Engineer: The target is a DUF3077 domain-containing protein from Pseudomonas abietaniphila: MVTLNEEPFLPSAALDAAEKALKNLRSCISPTQALHTSIAVEDTVKGLKLSGVITDEQAKRLYLLFETTLEIMLRDLAGKEDGPRQFP

The starting minibinder is: PPSEEDLEIVNVVFFPDDDLDYFVDVVREIIENNGSAGLSEDEIEDILRMLIKDYFPGLPPYIVEYLVRKVIRRVLA

In silico complex, binder last:
């Protein structure tokens, strides 16, 4: 039995995997590449959760981070077509 | 230049919250109506995939998969 209350923000191995995944996603130059990469990144998070490296709550936070990152990237690409998003 | 697939991806990623909530509510109703004899996660995903394909005819399968995952995460949240 290990102590259950010592899970910080993310374990080191999970943090490293998440940082690499985020870098991969942010380096994409097209929506197609970004979506394929996002699916692969989500599979990595699922693997970390199923292997017990991260908790369900940590997995939820990572899914949100990567989904938000994808949306920001795609909004920047789409925003060039629609202009500023501050339209009423 | 953006392809048709690129535009489909943008439309799915920014799927309006009201329409997304509709799919979430439908899936939740299916789960609750089946009680203890409920569907597995795989079976729920299959039903959701069919609903999304009906709503977005001709959408590439990997894009359908993305939207399925998005809905399921919200259902389980």
């Amino acid at each position: 039995m290990v102590t259950l209350n010592e899970e910080p923000f993310l374990p080191s191995a999970a943090l490293d995997a998440a940082e690499k995944a985020l870098k991969n996603l942010r380096s994409c130059i097209s929506p197609t590449q970004a979506l394929h990469t996002s699916i692969a990144v989500e599979d990595t998070v699922k693997g970390l959760k199923l292997s017990g490296v991260i908790t369900d709550e940590q997995a939820k936070r990572l899914y949100l981070l990567f989904e938000t990152t994808l949306e920001i990237m795609l909004r920047d690409l789409a925003g060039k077509e629609d202009g500023p998003r501050q339209f009423p | 230049p953006p392809s048709e697939e690129d535009l489909e991806i943008v439309n799915v990623v920014f799927f309006p919250d009201d329409d997304l909530d509709y799919f979430v509510d439908v899936v939740r109703e299916i789960i609750e109506n089946n009680g203890s004899a409920g569907l597995s996660e795989d079976e729920i995903e299959d039903i959701l995939r069919m609903l999304i394909k009906d709503y977005f005819p001709g959408l590439p399968p990997y894009i359908v998969e993305y939207l399925v995952r998005k809905v399921i995460r919200r259902v389980l949240a």

Analyst: All structures and binding outcomes here are computed predictions, not measurements.

Engineer: The binder's Y62, in helix 4, rests against target L35, H36 and I39. What's the likely effect of Y62Q?

Analyst: Likely a large loss in binding. The mutant has no reliable modelled placement on the target. Glutamine is polar and flexible, so it probably cannot replace the ring's broad contact with this mostly nonpolar patch. The starting design remains the current lead.

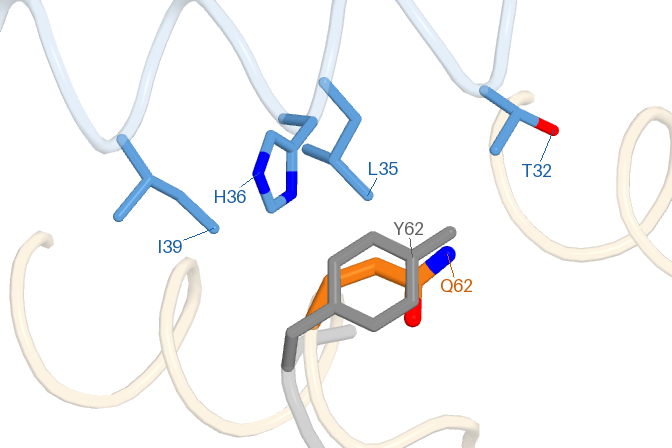
Y62Q beside target T32, L35, H36 and I39, with the old side chain gray, the new one orange and target residues blue. In every panel, a dashed line is a polar contact in that particular model; a bond that most other predictions lack is treated as absent in the text.

Engineer: Binder S36 and I44 make no steady target contact, while Y62 covers that patch. True or false: S36P+I44L+Y62F would boost predicted affinity.

Analyst: False; predicted affinity goes down. F62 touches target T32, L35 and H36, but binder I63 loses target L35. P36 and L44 stay off the interface, though they could affect the binder's fold, so the loss cannot be assigned to one mutation.

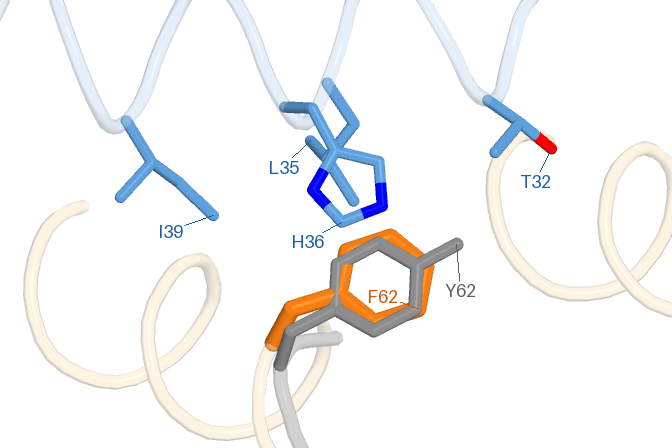
Y62F with target T32, L35, H36 and I39.

Engineer: In binder helix 1, I9 meets target P31, T32 and L35. Is binding predicted to be tighter or looser after I9V?

Analyst: Tighter, in the model, and this mutant becomes the current lead. V9 keeps P31 and L35 while giving up T32. Binder V10 now reaches P31, although binder K70 loses its salt bridge to target E71. A slightly smaller nonpolar side chain may let the helix settle more comfortably.

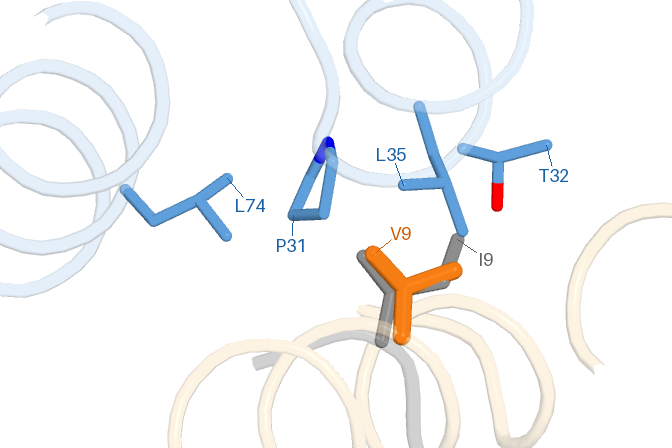
I9V with target P31, T32, L35 and L74.

Engineer: Binder Y62 now touches target L35 and H36. Binder R69 forms salt bridges with target E42 and D43 and hydrogen-bonds to the I39 backbone. Does Y62R+R69F compromise predicted binding relative to the current lead?

Analyst: Yes, it is predicted to compromise it severely, and no dependable complex emerges. The pair puts a charge on a largely nonpolar patch and an uncharged ring beside two acids. Either mismatch could be responsible.

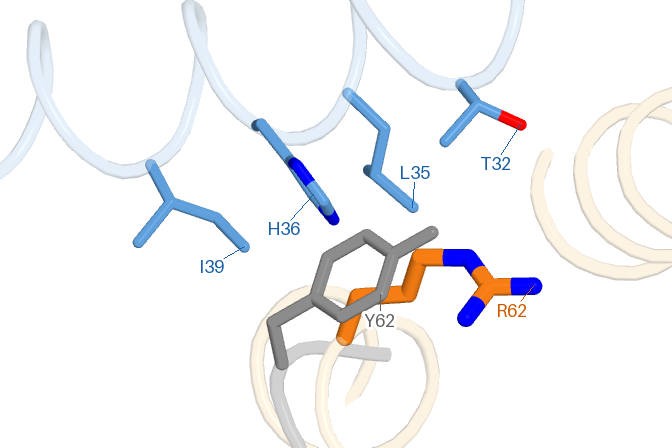
Y62R with target T32, L35, H36 and I39.

Engineer: Binder F14 lies against target E71, L74 and R75, and binder E65 has no steady partner. Does the F14Y+E65R mutant lose predicted affinity?

Analyst: Yes, much of the predicted affinity is lost. Y14 retains only R75, while R65 touches target I39. New salt bridges form elsewhere, but binder V13 and I63 lose target L70 and L35, respectively. The interface seems to shift at the expense of nonpolar packing, and either mutation could drive that.

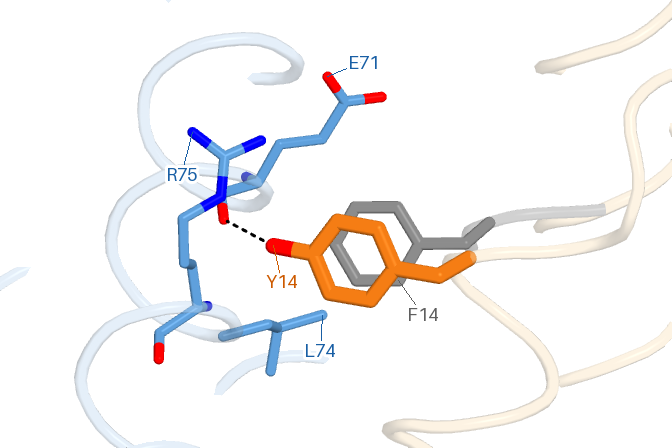
F14Y with target E71, L74 and R75.

Engineer: Binder Y66, in helix 4, sits against target L35, I39 and L70. What's the likely effect of Y66W?

Analyst: Likely a loss in binding. W66 touches the same residues, and binder R73 even gains a salt bridge to target E67, so the contacts don't explain it. The larger ring may simply fit less well.

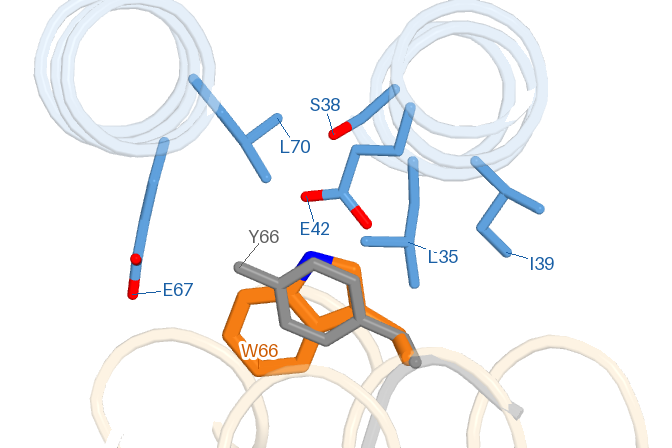
Y66W with target L35, I39, L70 and their neighbors.

Engineer: P1 and P2, in the binder's opening loop, have no steady target contact, and binder V10 touches target P31. True or false: P1S+P2W+V10Y would boost predicted affinity.

Analyst: True, predicted affinity goes up, and all three mutations join the current lead. W2 spreads across target P31, L77, A78 and E81, with a backbone hydrogen bond to E81, which S1 only grazes. Y10 reaches target L74, and binder Y66 gains a hydrogen bond to target E67. The two new rings plausibly bury more nonpolar surface, though their shares cannot be separated.

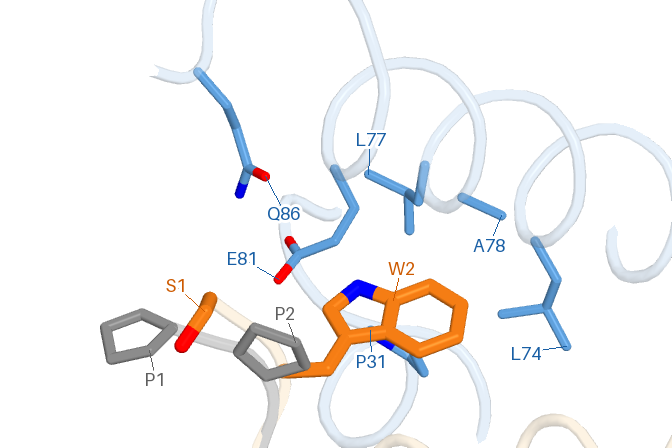
P2W and P1S with target P31, L74, L77, A78 and E81.

Engineer: Binder D6, in helix 1, touches target P31 and hydrogen-bonds to both the side chain and backbone of T32. Is binding predicted to be tighter or looser after D6L?

Analyst: Much looser, by prediction. L6 touches target P31, A78 and E81, but its side chain cannot hydrogen-bond. Despite some new contacts nearby, binder W2 loses target L77, and binder Y10 and F14 both lose target L74. Aspartate suits the exposed backbone at the start of a target helix, and probably holds this end of the binder in position.

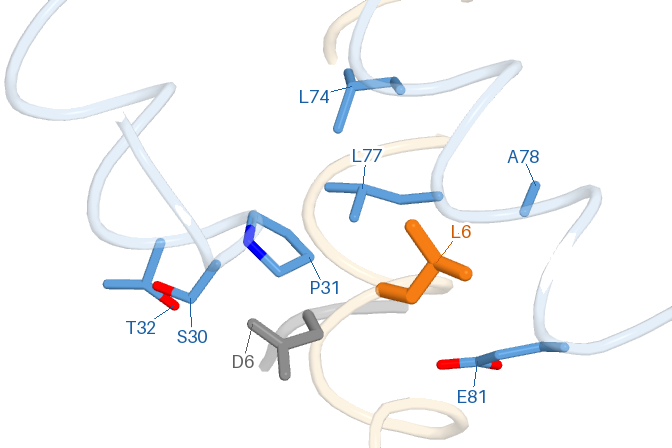
D6L with target P31, T32, A78, E81 and their neighbors.

Engineer: Binder Y10 touches target L74, and binder F14 touches E71, L74 and R75. Binder R73 pairs with target E42 and leans on target Y63. Does Y10E+F14R+R73Y compromise predicted binding?

Analyst: Yes, the model has it badly compromised. E10 only brushes target L74 and A78, and R14 has no steady contact. Y73 lies against target K60, Y63 and L64, without the salt bridge. Replacing two rings with charges around a leucine probably hurts, and so may losing the ion pair.

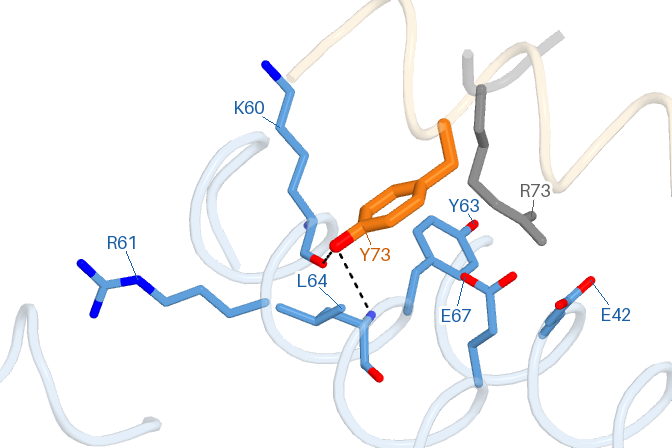
R73Y with target E42, K60, Y63 and L64.

Engineer: In binder helix 4, Y62 contacts target L35 and H36, R69 engages I39, E42 and D43, and R73 engages E42 and Y63. Does Y62L+R69I+R73Y lose predicted affinity?

Analyst: Yes, the predicted loss is large. All three still meet the target: L62 at L35, H36 and I39, I69 at I39 and E42, and Y73 at Y63 and L64. But both arginines' salt bridges are gone. Nonpolar contact seems a poor substitute beside these acids, though the lost ring at 62 may also matter.

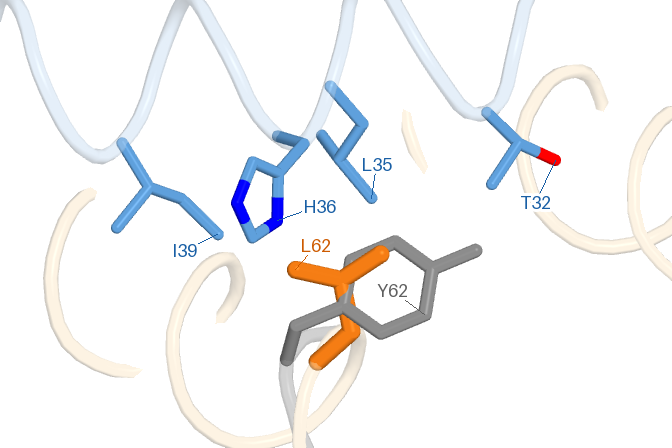
Y62L with target T32, L35, H36 and I39.

Engineer: Binder I63 touches target L35, and binder R73 still meets target E42 and Y63. What's the likely effect of I63L+R73M?

Analyst: Likely a loss in binding. Binder L63 keeps target L35 and M73 keeps target Y63, but the salt bridge from 73 disappears, as does binder R69's hydrogen bond to target I39. Methionine offers a long side chain without the charge, which may be the problem, although I63L could contribute.

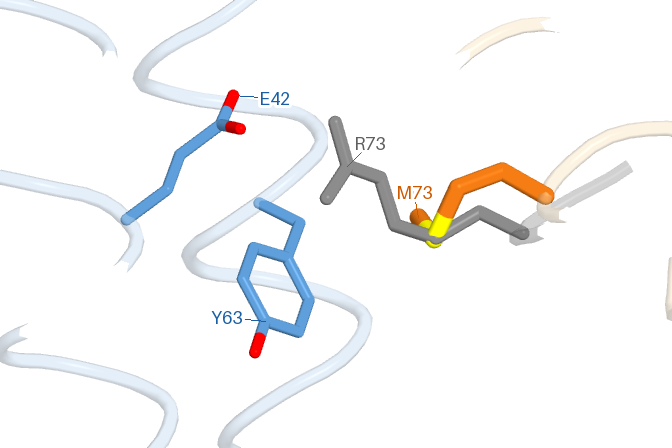
R73M with target E42 and Y63.

Engineer: Binder Y62 rests on target L35 and H36. True or false: Y62W would boost predicted affinity.

Analyst: False; predicted affinity stays about level, and the current lead is unchanged. W62 adds target T32 and I39. Binder Y66 also picks up I39, but loses target L70 and its hydrogen bond to E67. The site appears to accept a larger ring, with gains and losses roughly cancelling.

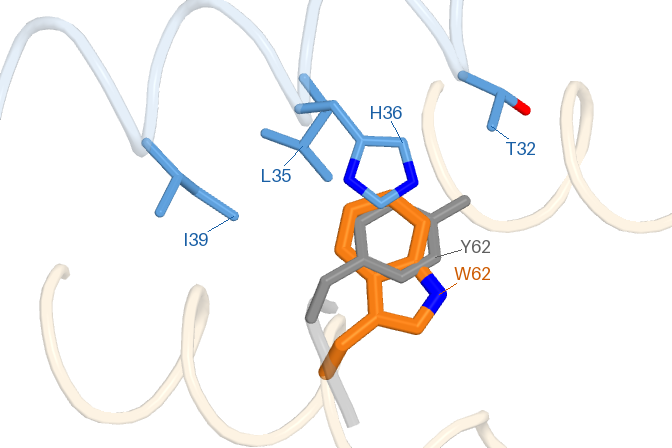
Y62W with target T32, L35, H36 and I39.

Engineer: Binder V9 touches target P31 and L35, binder Y62 touches L35 and H36, and binder K70 pairs with target E67. Is binding predicted to be tighter or looser after V9Q+Y62L+K70L?

Analyst: Far looser, according to the model, which finds no trustworthy binding arrangement. A polar group replaces a nonpolar contact, a ring goes, and a positive charge is removed beside an acid. Any of these could be costly.

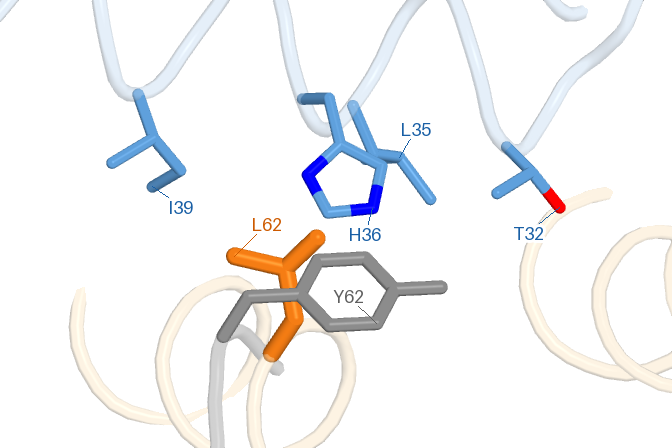
Y62L shown against target T32, L35, H36 and I39.

Engineer: Binder F15, in a loop, has no steady target contact, and Y62 still meets target L35 and H36. Does F15L+Y62F compromise predicted binding?

Analyst: No, it's a predicted improvement, and both mutations enter the current lead. F62 covers target T32, L35, H36 and I39, while L15 stays off the interface. Binder K70 regains target E71, and binder Y66 loses its hydrogen bond to target E67. A ring without the hydroxyl may suit this patch, but Y62F also appeared in an earlier mutant that fared worse, so its companions and background probably matter.

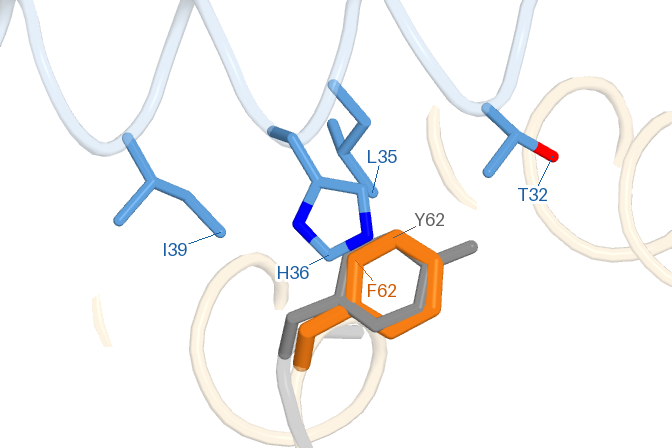
Y62F shown against target T32, L35, H36 and I39.

Engineer: Binder S1 grazes target E81, and binder W2 spans P31, L77, A78 and E81. Does S1R+W2V lose predicted affinity?

Analyst: Yes, predicted affinity is lost. R1 finds no steady partner, and V2 reaches only E81. Binder Y10 picks up target P31 and a hydrogen bond to the A78 backbone, apparently not enough to compensate. Valine is probably too small to cover the tryptophan's patch, though S1R may play a part.

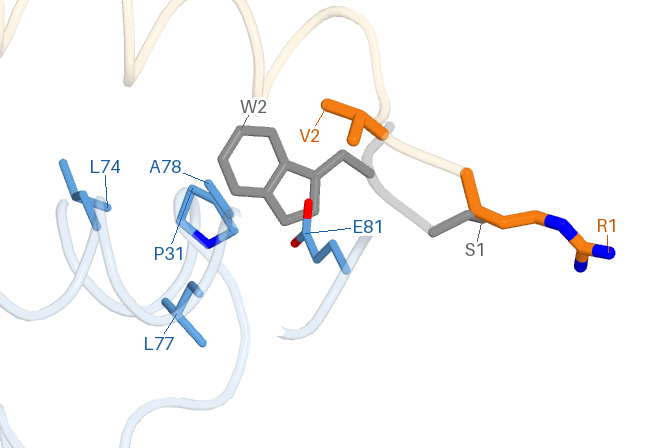
W2V and S1R with target P31, L74, L77, A78 and E81.

Engineer: Binder S1 has only that light contact with target E81, while binder R69 bonds to target E42, D43 and the I39 backbone. What's the likely effect of S1N+R69K?

Analyst: Likely a loss in binding. N1 gains a backbone hydrogen bond to E81, but K69 keeps only D43. Charge alone seems insufficient: arginine's broad, branched tip can serve several partners more readily than lysine's single amine. That reading is tentative, since two positions change.

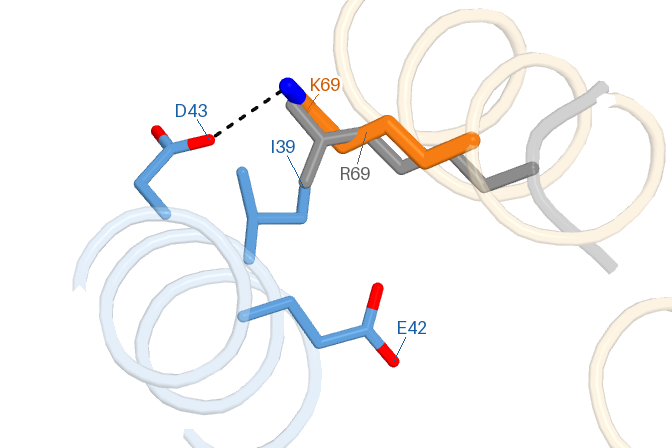
R69K with target I39, E42 and D43.

Engineer: Binder V9 touches target P31 and L35, and binder F62 covers T32, L35, H36 and I39. True or false: V9F+F62Y would boost predicted affinity.

Analyst: False; predicted affinity goes down. F9 reaches target P31, A34, L35, L70 and L74, yet Y62 keeps only H36, and binder K70 loses target E71. The bulky ring at 9 may push helix 4 out of place, although the restored hydroxyl at 62 could also matter.

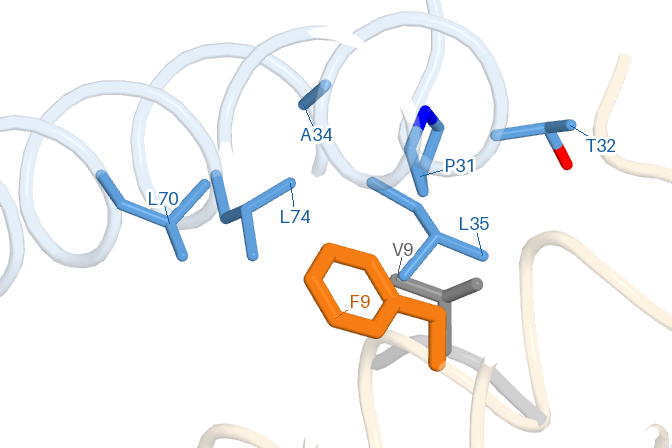
V9F with target P31, A34, L35, L70 and L74.

Engineer: Which design comes out best overall?

Analyst: The current lead, carrying P1S+P2W+I9V+V10Y+F15L+Y62F. It has a confidently modelled interface and is predicted to bind far better than the start. Its sequence is: SWSEEDLEVYNVVFLPDDDLDYFVDVVREIIENNGSAGLSEDEIEDILRMLIKDYFPGLPPFIVEYLVRKVIRRVLA

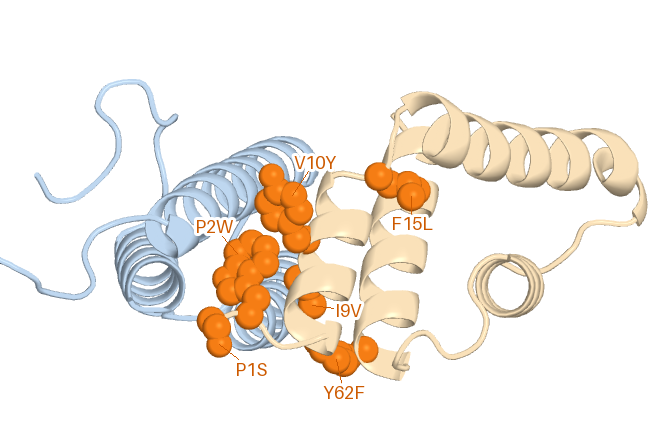
The final complex, with the target pale blue, the binder pale orange and side chains that differ from the start as orange spheres.

Engineer: What does this target want from a binder?

Analyst: The predictions favor nonpolar coverage held in place by specific polar contacts. Around target P31, L35 and L70, they favor a small valine at binder position 9, alongside V13, I63 and Y66. Binder position 62 suits an aromatic ring, with phenylalanine in the best design. Binder W2, Y10 and F14 extend the coverage over target L74, L77 and A78.

On the polar side, they favor binder D6 hydrogen-bonding to target T32, arginines at binder 69 and 73 facing target E42 and D43, and binder K70 and R74 facing the acids around target E67.

They disfavor replacing D6 with leucine, removing those arginines' charges, putting polar or charged side chains in place of the packing rings, and adding bulk at 66 or perhaps 9. Several of these preferences rest on combined mutations, so they are firmer as a pattern than for any single residue.